Design review of an antibody Fv against the ribonuclease P protein component

The binder covers a surface of helices, strands and loops that combines an aromatic and aliphatic patch with a region rich in lysine and arginine. The target is the protein component of ribonuclease P from Eubacteriales. All structures and binding effects here are computed, and none is measured.

Target sequence: MNSSETLKLNKDFKRLYYRGKCAVSHTVVIYVQKNRTGRNRIGLTCGKAVGKAFLRNRAKRLMRESYRTLSPDIKKGYDIVIIARSAIREKKCGDVLKDLRFAMGKLDMLL

Starting Fv: VH: EVKLQESGAELVKPGASVKLSCKASGYTFRLPAIDWVKQRPGQGLEWIGNIDTLLGGINYNEKFKNKATLTVDTSSSTAYMQLSSLTSDDSAVYYCAREGFLSPDYNGNGLAFWGQGTSVTVSS VL: DIVMTQSQKFMSTSVGDRVSITCKASQNIDNYLSWYQQKPGKSPKPLIYWASSRHTGVPDRFTGSRSGTDFTLTISNVQSEDLADYFCEQVYDVRSTFGAGTKLELK

The two are predicted to dock like this:
Amino acid sequence: MNSSETLKLNKDFKRLYYRGKCAVSHTVVIYVQKNRTGRNRIGLTCGKAVGKAFLRNRAKRLMRESYRTLSPDIKKGYDIVIIARSAIREKKCGDVLKDLRFAMGKLDMLL
Amino acid sequence: EVKLQESGAELVKPGASVKLSCKASGYTFRLPAIDWVKQRPGQGLEWIGNIDTLLGGINYNEKFKNKATLTVDTSSSTAYMQLSSLTSDDSAVYYCAREGFLSPDYNGNGLAFWGQGTSVTVSS
Amino acid sequence: DIVMTQSQKFMSTSVGDRVSITCKASQNIDNYLSWYQQKPGKSPKPLIYWASSRHTGVPDRFTGSRSGTDFTLTISNVQSEDLADYFCEQVYDVRSTFGAGTKLELK
């Protein structure tokens, strides 16, 4: 993801937590909020509950890959935060993609 | 503003159990985990474990697996830690804490938000 | 377990001095190292994450650095309010561990 497609500021993340819509799945939690740029901006995060640093890096790669695959089907103009949950450490890219699609569907984010 | 409010001081007898609470406010309680940390008087910090606040996934420090039990109540935004079979070695201040959300691409941040601590004193 | 060693238990200093507090990891932990300040009767206050990144609101006189498994918290121009205990924590593993702490005192 390039810098124009990423959430960069702590205040943007806080706004999503307080005012964004949230959906939960087995491997990820997402927050979304409409923005004014016409493009999607994505933030990924992963706490140490997921595992060792190696597993946390793997979790971020799984989320990034899943988002890239799903992004053509996602409505545009939203700020999005994706948070890995501990269950992700035992899952594959296909499982994470399925969960991300499910969570996006719950928030009416799919085209 | 993120706030973690812990329960009040406890004076308990050996062999008893105590349940400590940590109420979260200023954000949704849907963040992945709350951590618990022990500090004995004049000593350093010891990580006890953490708990995923949505589906209850738990990681324990093996030293505390038979001492501490972590739970959550999402309806009240409260995490709990029960300490069982108390001895004088369990006399300590116990903190709840959570990781910071400082950068979108970081993983494994340090503990950015801390409760005020709960003092537990075990005496006969 | 990953052992975090703070070899100096106490350090004496004067206001205006520059002091360095060290922490050594028993294995490579990359940059997964945090620093905390703790005053008596208070909860720990976060200072540094990711070995060298300053938390919001932490003064510029606090800097963190890494050389291999050796980590350093440097306080330039020490102020009286900086007299406290300082702890490092590795967050490389899910089971984090802390150093034993270094108490910074006035001479």

Numbering runs sequentially along each chain and follows no antibody scheme. Binder residues are marked VH or VL, and unmarked residues belong to the target. Each candidate is compared with its parent, the best design so far.

1. With alanine in place of VH Gly26, predicted affinity is about unchanged. The CDR-H1 glycine only grazes Tyr18, and alanine makes no lasting contact. Elsewhere, the salt bridge from VH Asp52 to Arg85 disappears while VH Leu55 gains contacts with Ile83 and Ser86, changes that may offset each other. The parent stays.

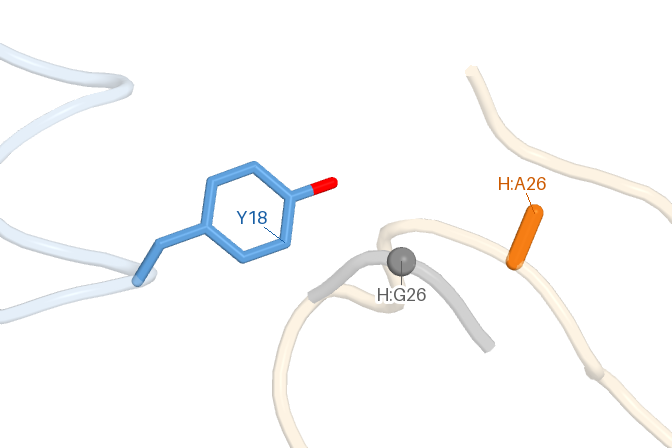
Alanine in place of VH Gly26 near Tyr18, with the old side chain gray, the new one orange and target residues blue. In every panel, a dashed line is a polar contact in that particular model; some don't hold up in repeat predictions, and the text doesn't count them.

2. Following the introduction of asparagine in place of VH Gly57, the binder is expected to bind less tightly. The CDR-H2 glycine hardly reaches Ser86, whereas asparagine hydrogen-bonds to it, but VH Arg30 loses contact with Cys22. The new bond evidently does not ensure a gain, and the mutation is dropped.

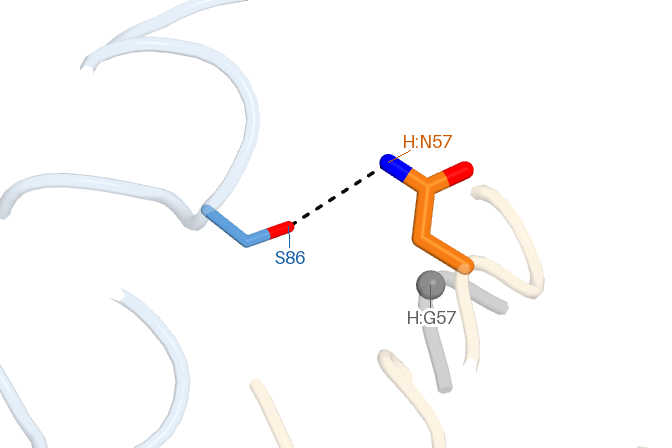
Asparagine in place of VH Gly57, with Ser86.

3. Isoleucine in place of VH Leu55, arginine in place of VH Phe101 and arginine in place of VH Gly108 are together a large step backward in predicted binding. In the parent these positions lie against Arg85, against Tyr17 and marginally near Cys46, respectively. The candidate cannot be placed reliably on the target. Adding positive charge to CDR-H3 opposite a basic surface is a plausible cause, but no single mutation can be blamed, and none is kept.

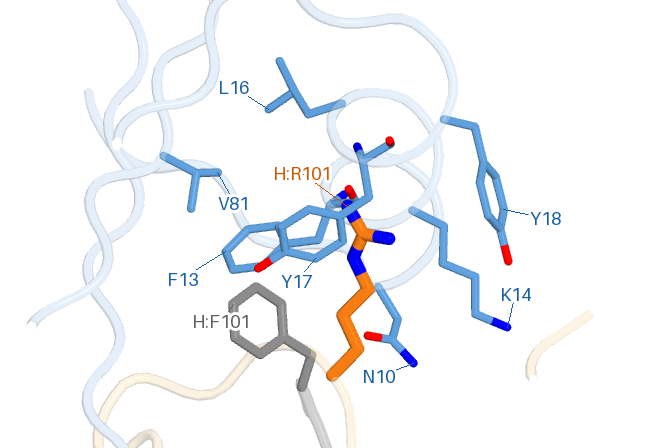
Arginine in place of VH Phe101, laid onto the parent's pose, with target residues including Phe13, Lys14, Tyr17 and Tyr18.

4. Phenylalanine in place of VH Tyr27 raises predicted affinity. The CDR-H1 tyrosine only brushes Tyr18, while phenylalanine rests against both Tyr17 and Tyr18. VH Phe101 also gains a backbone hydrogen bond to Tyr17 and contacts with Cys46 and Gly47. Without its hydroxyl, the ring probably settles more easily against the target's aromatic pair. This candidate becomes the parent.

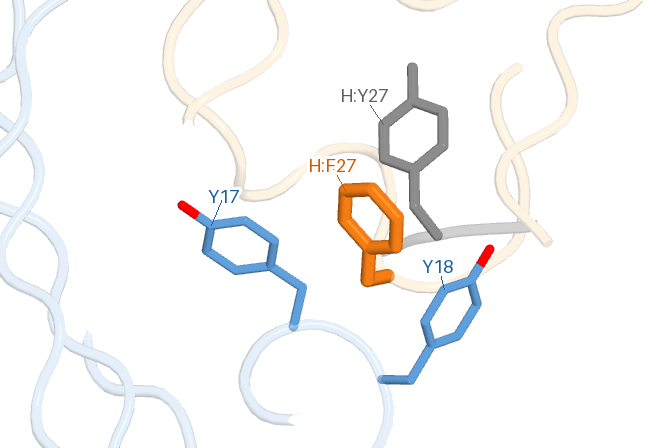
Phenylalanine in place of VH Tyr27, with Tyr17 and Tyr18.

5. With methionine in place of VL Tyr32, the binder is expected to bind far less tightly. The CDR-L1 tyrosine lies against Ala53 and hydrogen-bonds to Asn57, and methionine keeps only the Ala53 contact. VH Phe101 loses its hold on Thr45 and its backbone bond to Tyr17, although VH Leu102 takes up both. The rigid ring and its hydroxyl may offer support that a flexible side chain cannot. Tyrosine stays.

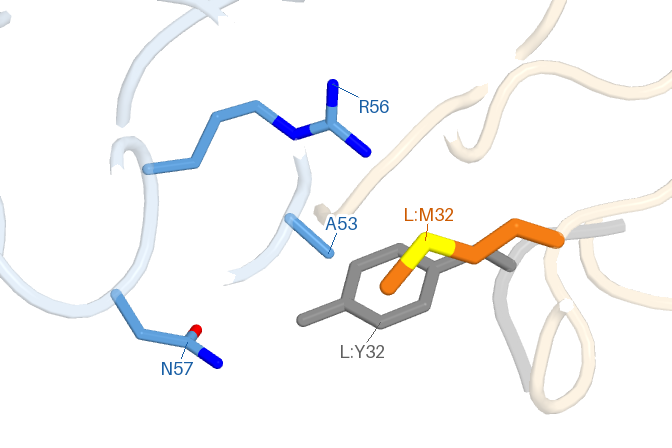
Methionine in place of VL Tyr32, with Ala53, Arg56 and Asn57.

6. In terms of modelled binding, proline in place of VL Thr56 improves on the parent. The CDR-L2 threonine scarcely meets Asn10, whereas proline sits against it. The ring may provide a better contact surface while stiffening the loop. The mutation is carried forward.

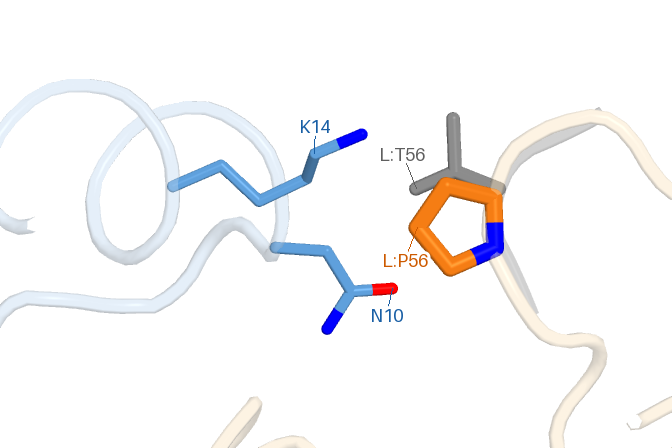
Proline in place of VL Thr56, with Asn10 and Lys14.

7. Aspartate in place of VH Glu99 sharply lowers predicted affinity. The CDR-H3 glutamate lies along Gly47 and hydrogen-bonds to the backbone of Lys48, and with aspartate no dependable binding arrangement emerges. Since the charge is the same, the likely problem is reach, aspartate being one methylene shorter. Glutamate stays.

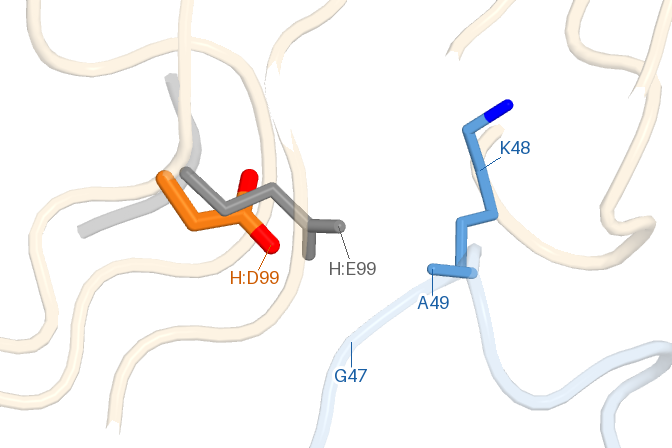
Aspartate in place of VH Glu99, laid onto the parent's pose, with Gly47, Lys48 and Ala49.

8. Given glutamate in place of VH Pro32, the binder is expected to bind much more weakly. The CDR-H1 proline nestles against Ile83 and Arg85, but glutamate finds no stable partner. The binder shifts, and contacts with Tyr17, Cys22 and Ala49 are lost. Even beside an arginine, this position seems to suit a compact nonpolar ring better than an acid. The candidate is set aside.

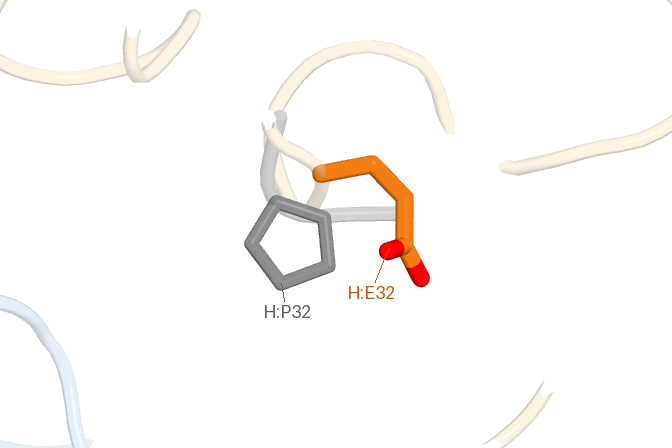
Glutamate in place of VH Pro32, with the parent laid onto the new pose and no target residue close enough to draw.

9. Leucine in place of VL Tyr92 is a step backward in predicted binding. The CDR-L3 tyrosine contacts Ala53, and their backbones share a hydrogen bond. Leucine keeps neither interaction and only skims Lys52, while VH contacts with Cys22, Arg85 and Tyr17 also drop away. The aromatic side chain may help position the loop's backbone. The parent stays.

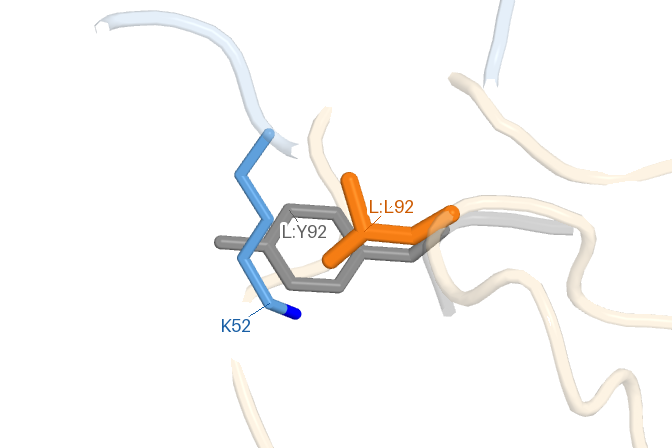
Leucine in place of VL Tyr92 near Lys52, with the parent laid onto the new pose.

10. Glycine in place of VH Leu55, leucine in place of VH Phe101 and serine in place of VH Pro104 together raise predicted affinity. VH position 55 remains marginal to Arg85. VH Leu101 keeps the backbone bond to Tyr17 but gives up the phenylalanine's broad packing against Tyr17, Thr45, Cys46, Gly47 and Ile83. VH Ser104 trades the proline's Phe13 contact for a hydrogen bond to the Leu44 backbone, and keeps the backbone bond to Lys60.

Elsewhere, VH Leu102 now rests against Tyr17, the backbones of VH Glu1 and VH Val2 bond to Tyr18, and VL Tyr49 loses its bond to Asn10. CDR-H3 may be settling into a better fit, but the individual contributions cannot be separated. All three mutations are carried forward.

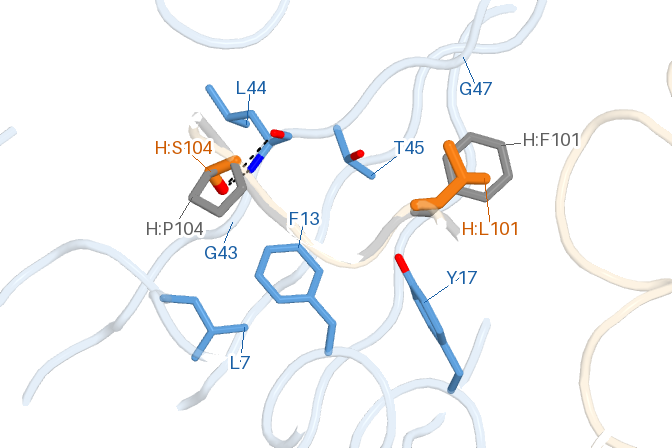
Leucine in place of VH Phe101 and serine in place of VH Pro104, with target residues including Phe13, Tyr17, Leu44 and Thr45.

11. With aspartate in place of VH Ala33, the binder is expected to bind about as tightly as the parent. A faint CDR-H1 contact with Ala49 becomes firmer, while VL Asp93 exchanges its Lys52 salt bridge for a backbone bond to Arg56. The added acid forms no salt bridge of its own, which may explain the lack of benefit. It is not kept.

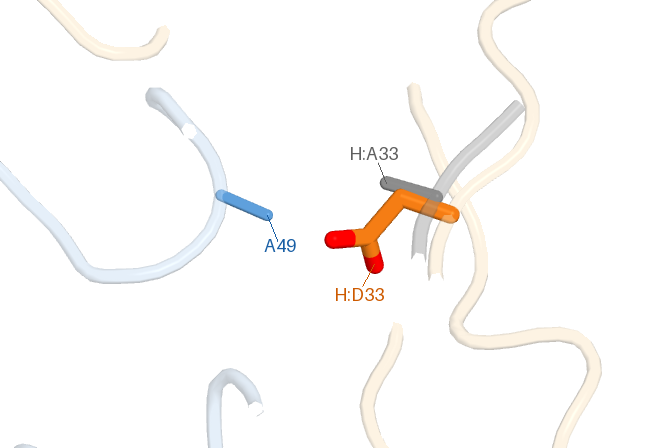
Aspartate in place of VH Ala33, with Ala49.

12. For predicted binding, arginine in place of VH Asp35 is a major setback. The CDR-H1 aspartate forms a salt bridge with Lys48, and the candidate yields no trustworthy model of the complex. A bulky positive side chain probably repels and crowds the lysine. Aspartate stays.

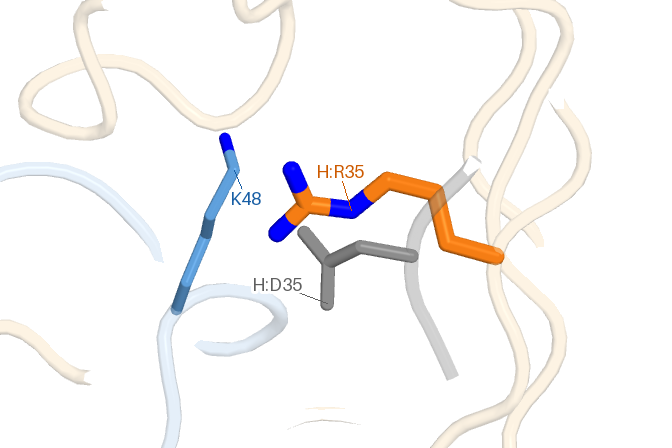
Arginine in place of VH Asp35, with Lys48.

13. Phenylalanine in place of VH Leu111 leaves predicted affinity essentially unchanged. The CDR-H3 leucine has no consistent target contact, while phenylalanine reaches Lys48. That lysine is already well surrounded, so further packing may add little. The parent stays.

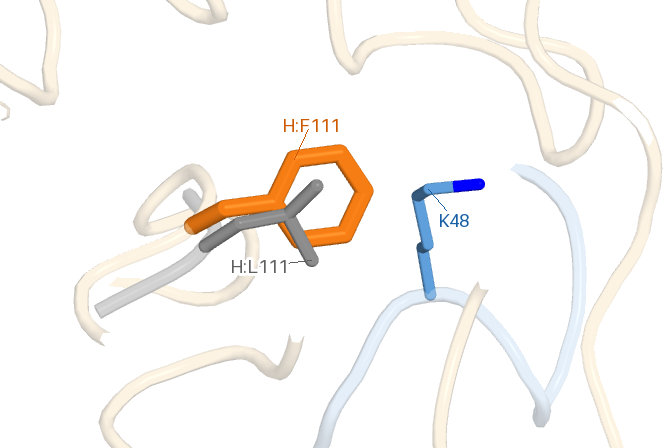
Phenylalanine in place of VH Leu111, with Lys48.

14. With aspartate in place of VH Gly57, the binder is expected to match the parent. Glycine by now bonds to Ser86 through its backbone, and aspartate also hydrogen-bonds to that serine. VH Leu54 loses a backbone bond to Arg85, and VL Asp93 gains one to Arg56. Aspartate may suit this basic surface better than asparagine does, but the two have different parents, and neither beats glycine. Glycine stays.

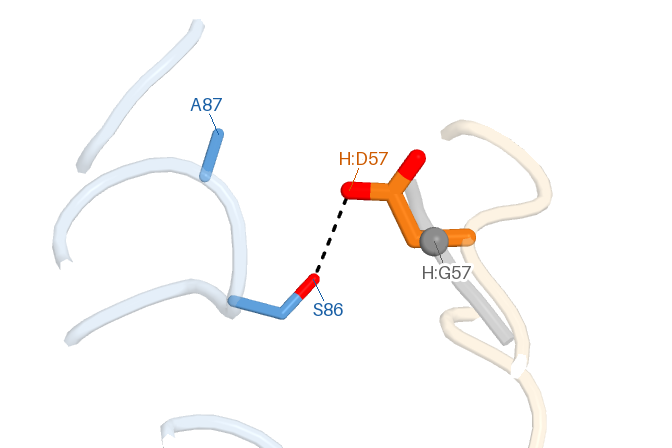
Aspartate in place of VH Gly57, with Ser86 and Ala87.

The best design overall is candidate 10, which carries VH Phe27, VH Gly55, VH Leu101, VH Ser104 and VL Pro56. It is predicted to bind far better than the starting Fv, with a confidently modelled interface.

Final Fv: VH: EVKLQESGAELVKPGASVKLSCKASGFTFRLPAIDWVKQRPGQGLEWIGNIDTLGGGINYNEKFKNKATLTVDTSSSTAYMQLSSLTSDDSAVYYCAREGLLSSDYNGNGLAFWGQGTSVTVSS VL: DIVMTQSQKFMSTSVGDRVSITCKASQNIDNYLSWYQQKPGKSPKPLIYWASSRHPGVPDRFTGSRSGTDFTLTISNVQSEDLADYFCEQVYDVRSTFGAGTKLELK

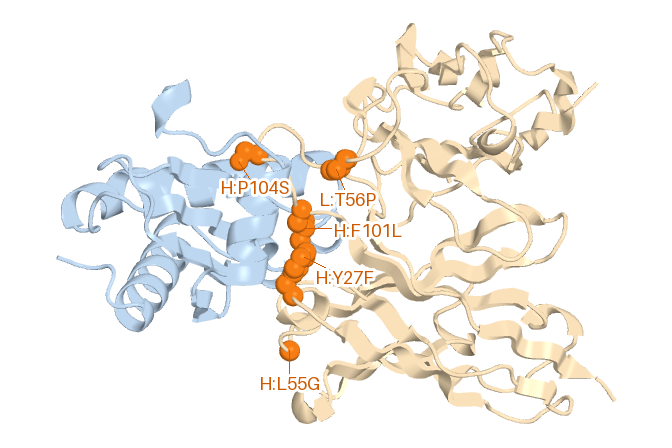
The final complex, with the target pale blue, the binder pale orange and side chains that differ from the start shown as orange spheres.

The predictions favor acidic partners around Lys48: VH Asp35 for the salt bridge, and VH Glu99 with enough length to reach the backbone. On the aromatic and aliphatic patch they favor nonpolar rings, with VH Phe27 against Tyr17 and Tyr18 and VH Pro32 against Ile83. Ala53 is best met by tyrosines at VL 32 and VL 92, and Asn10 by proline at VL 56. VH Gly55, VH Leu101 and VH Ser104 are supported only as a set. VH Asp52 at Arg85 and VH Asn107 at Arg56, Asn57 and Lys60 also carry the modelled interface, though neither is tested by mutation.

The predictions argue against reversing the charge at VH 35, shortening VH 99, placing an acid at VH 32 or making either VL tyrosine aliphatic. Extra arginines in CDR-H3 are suspect but not tested alone. Added contacts at VH 33, VH 57 and VH 111 bring no predicted gain, so a new contact is best judged together with what happens across the rest of the interface.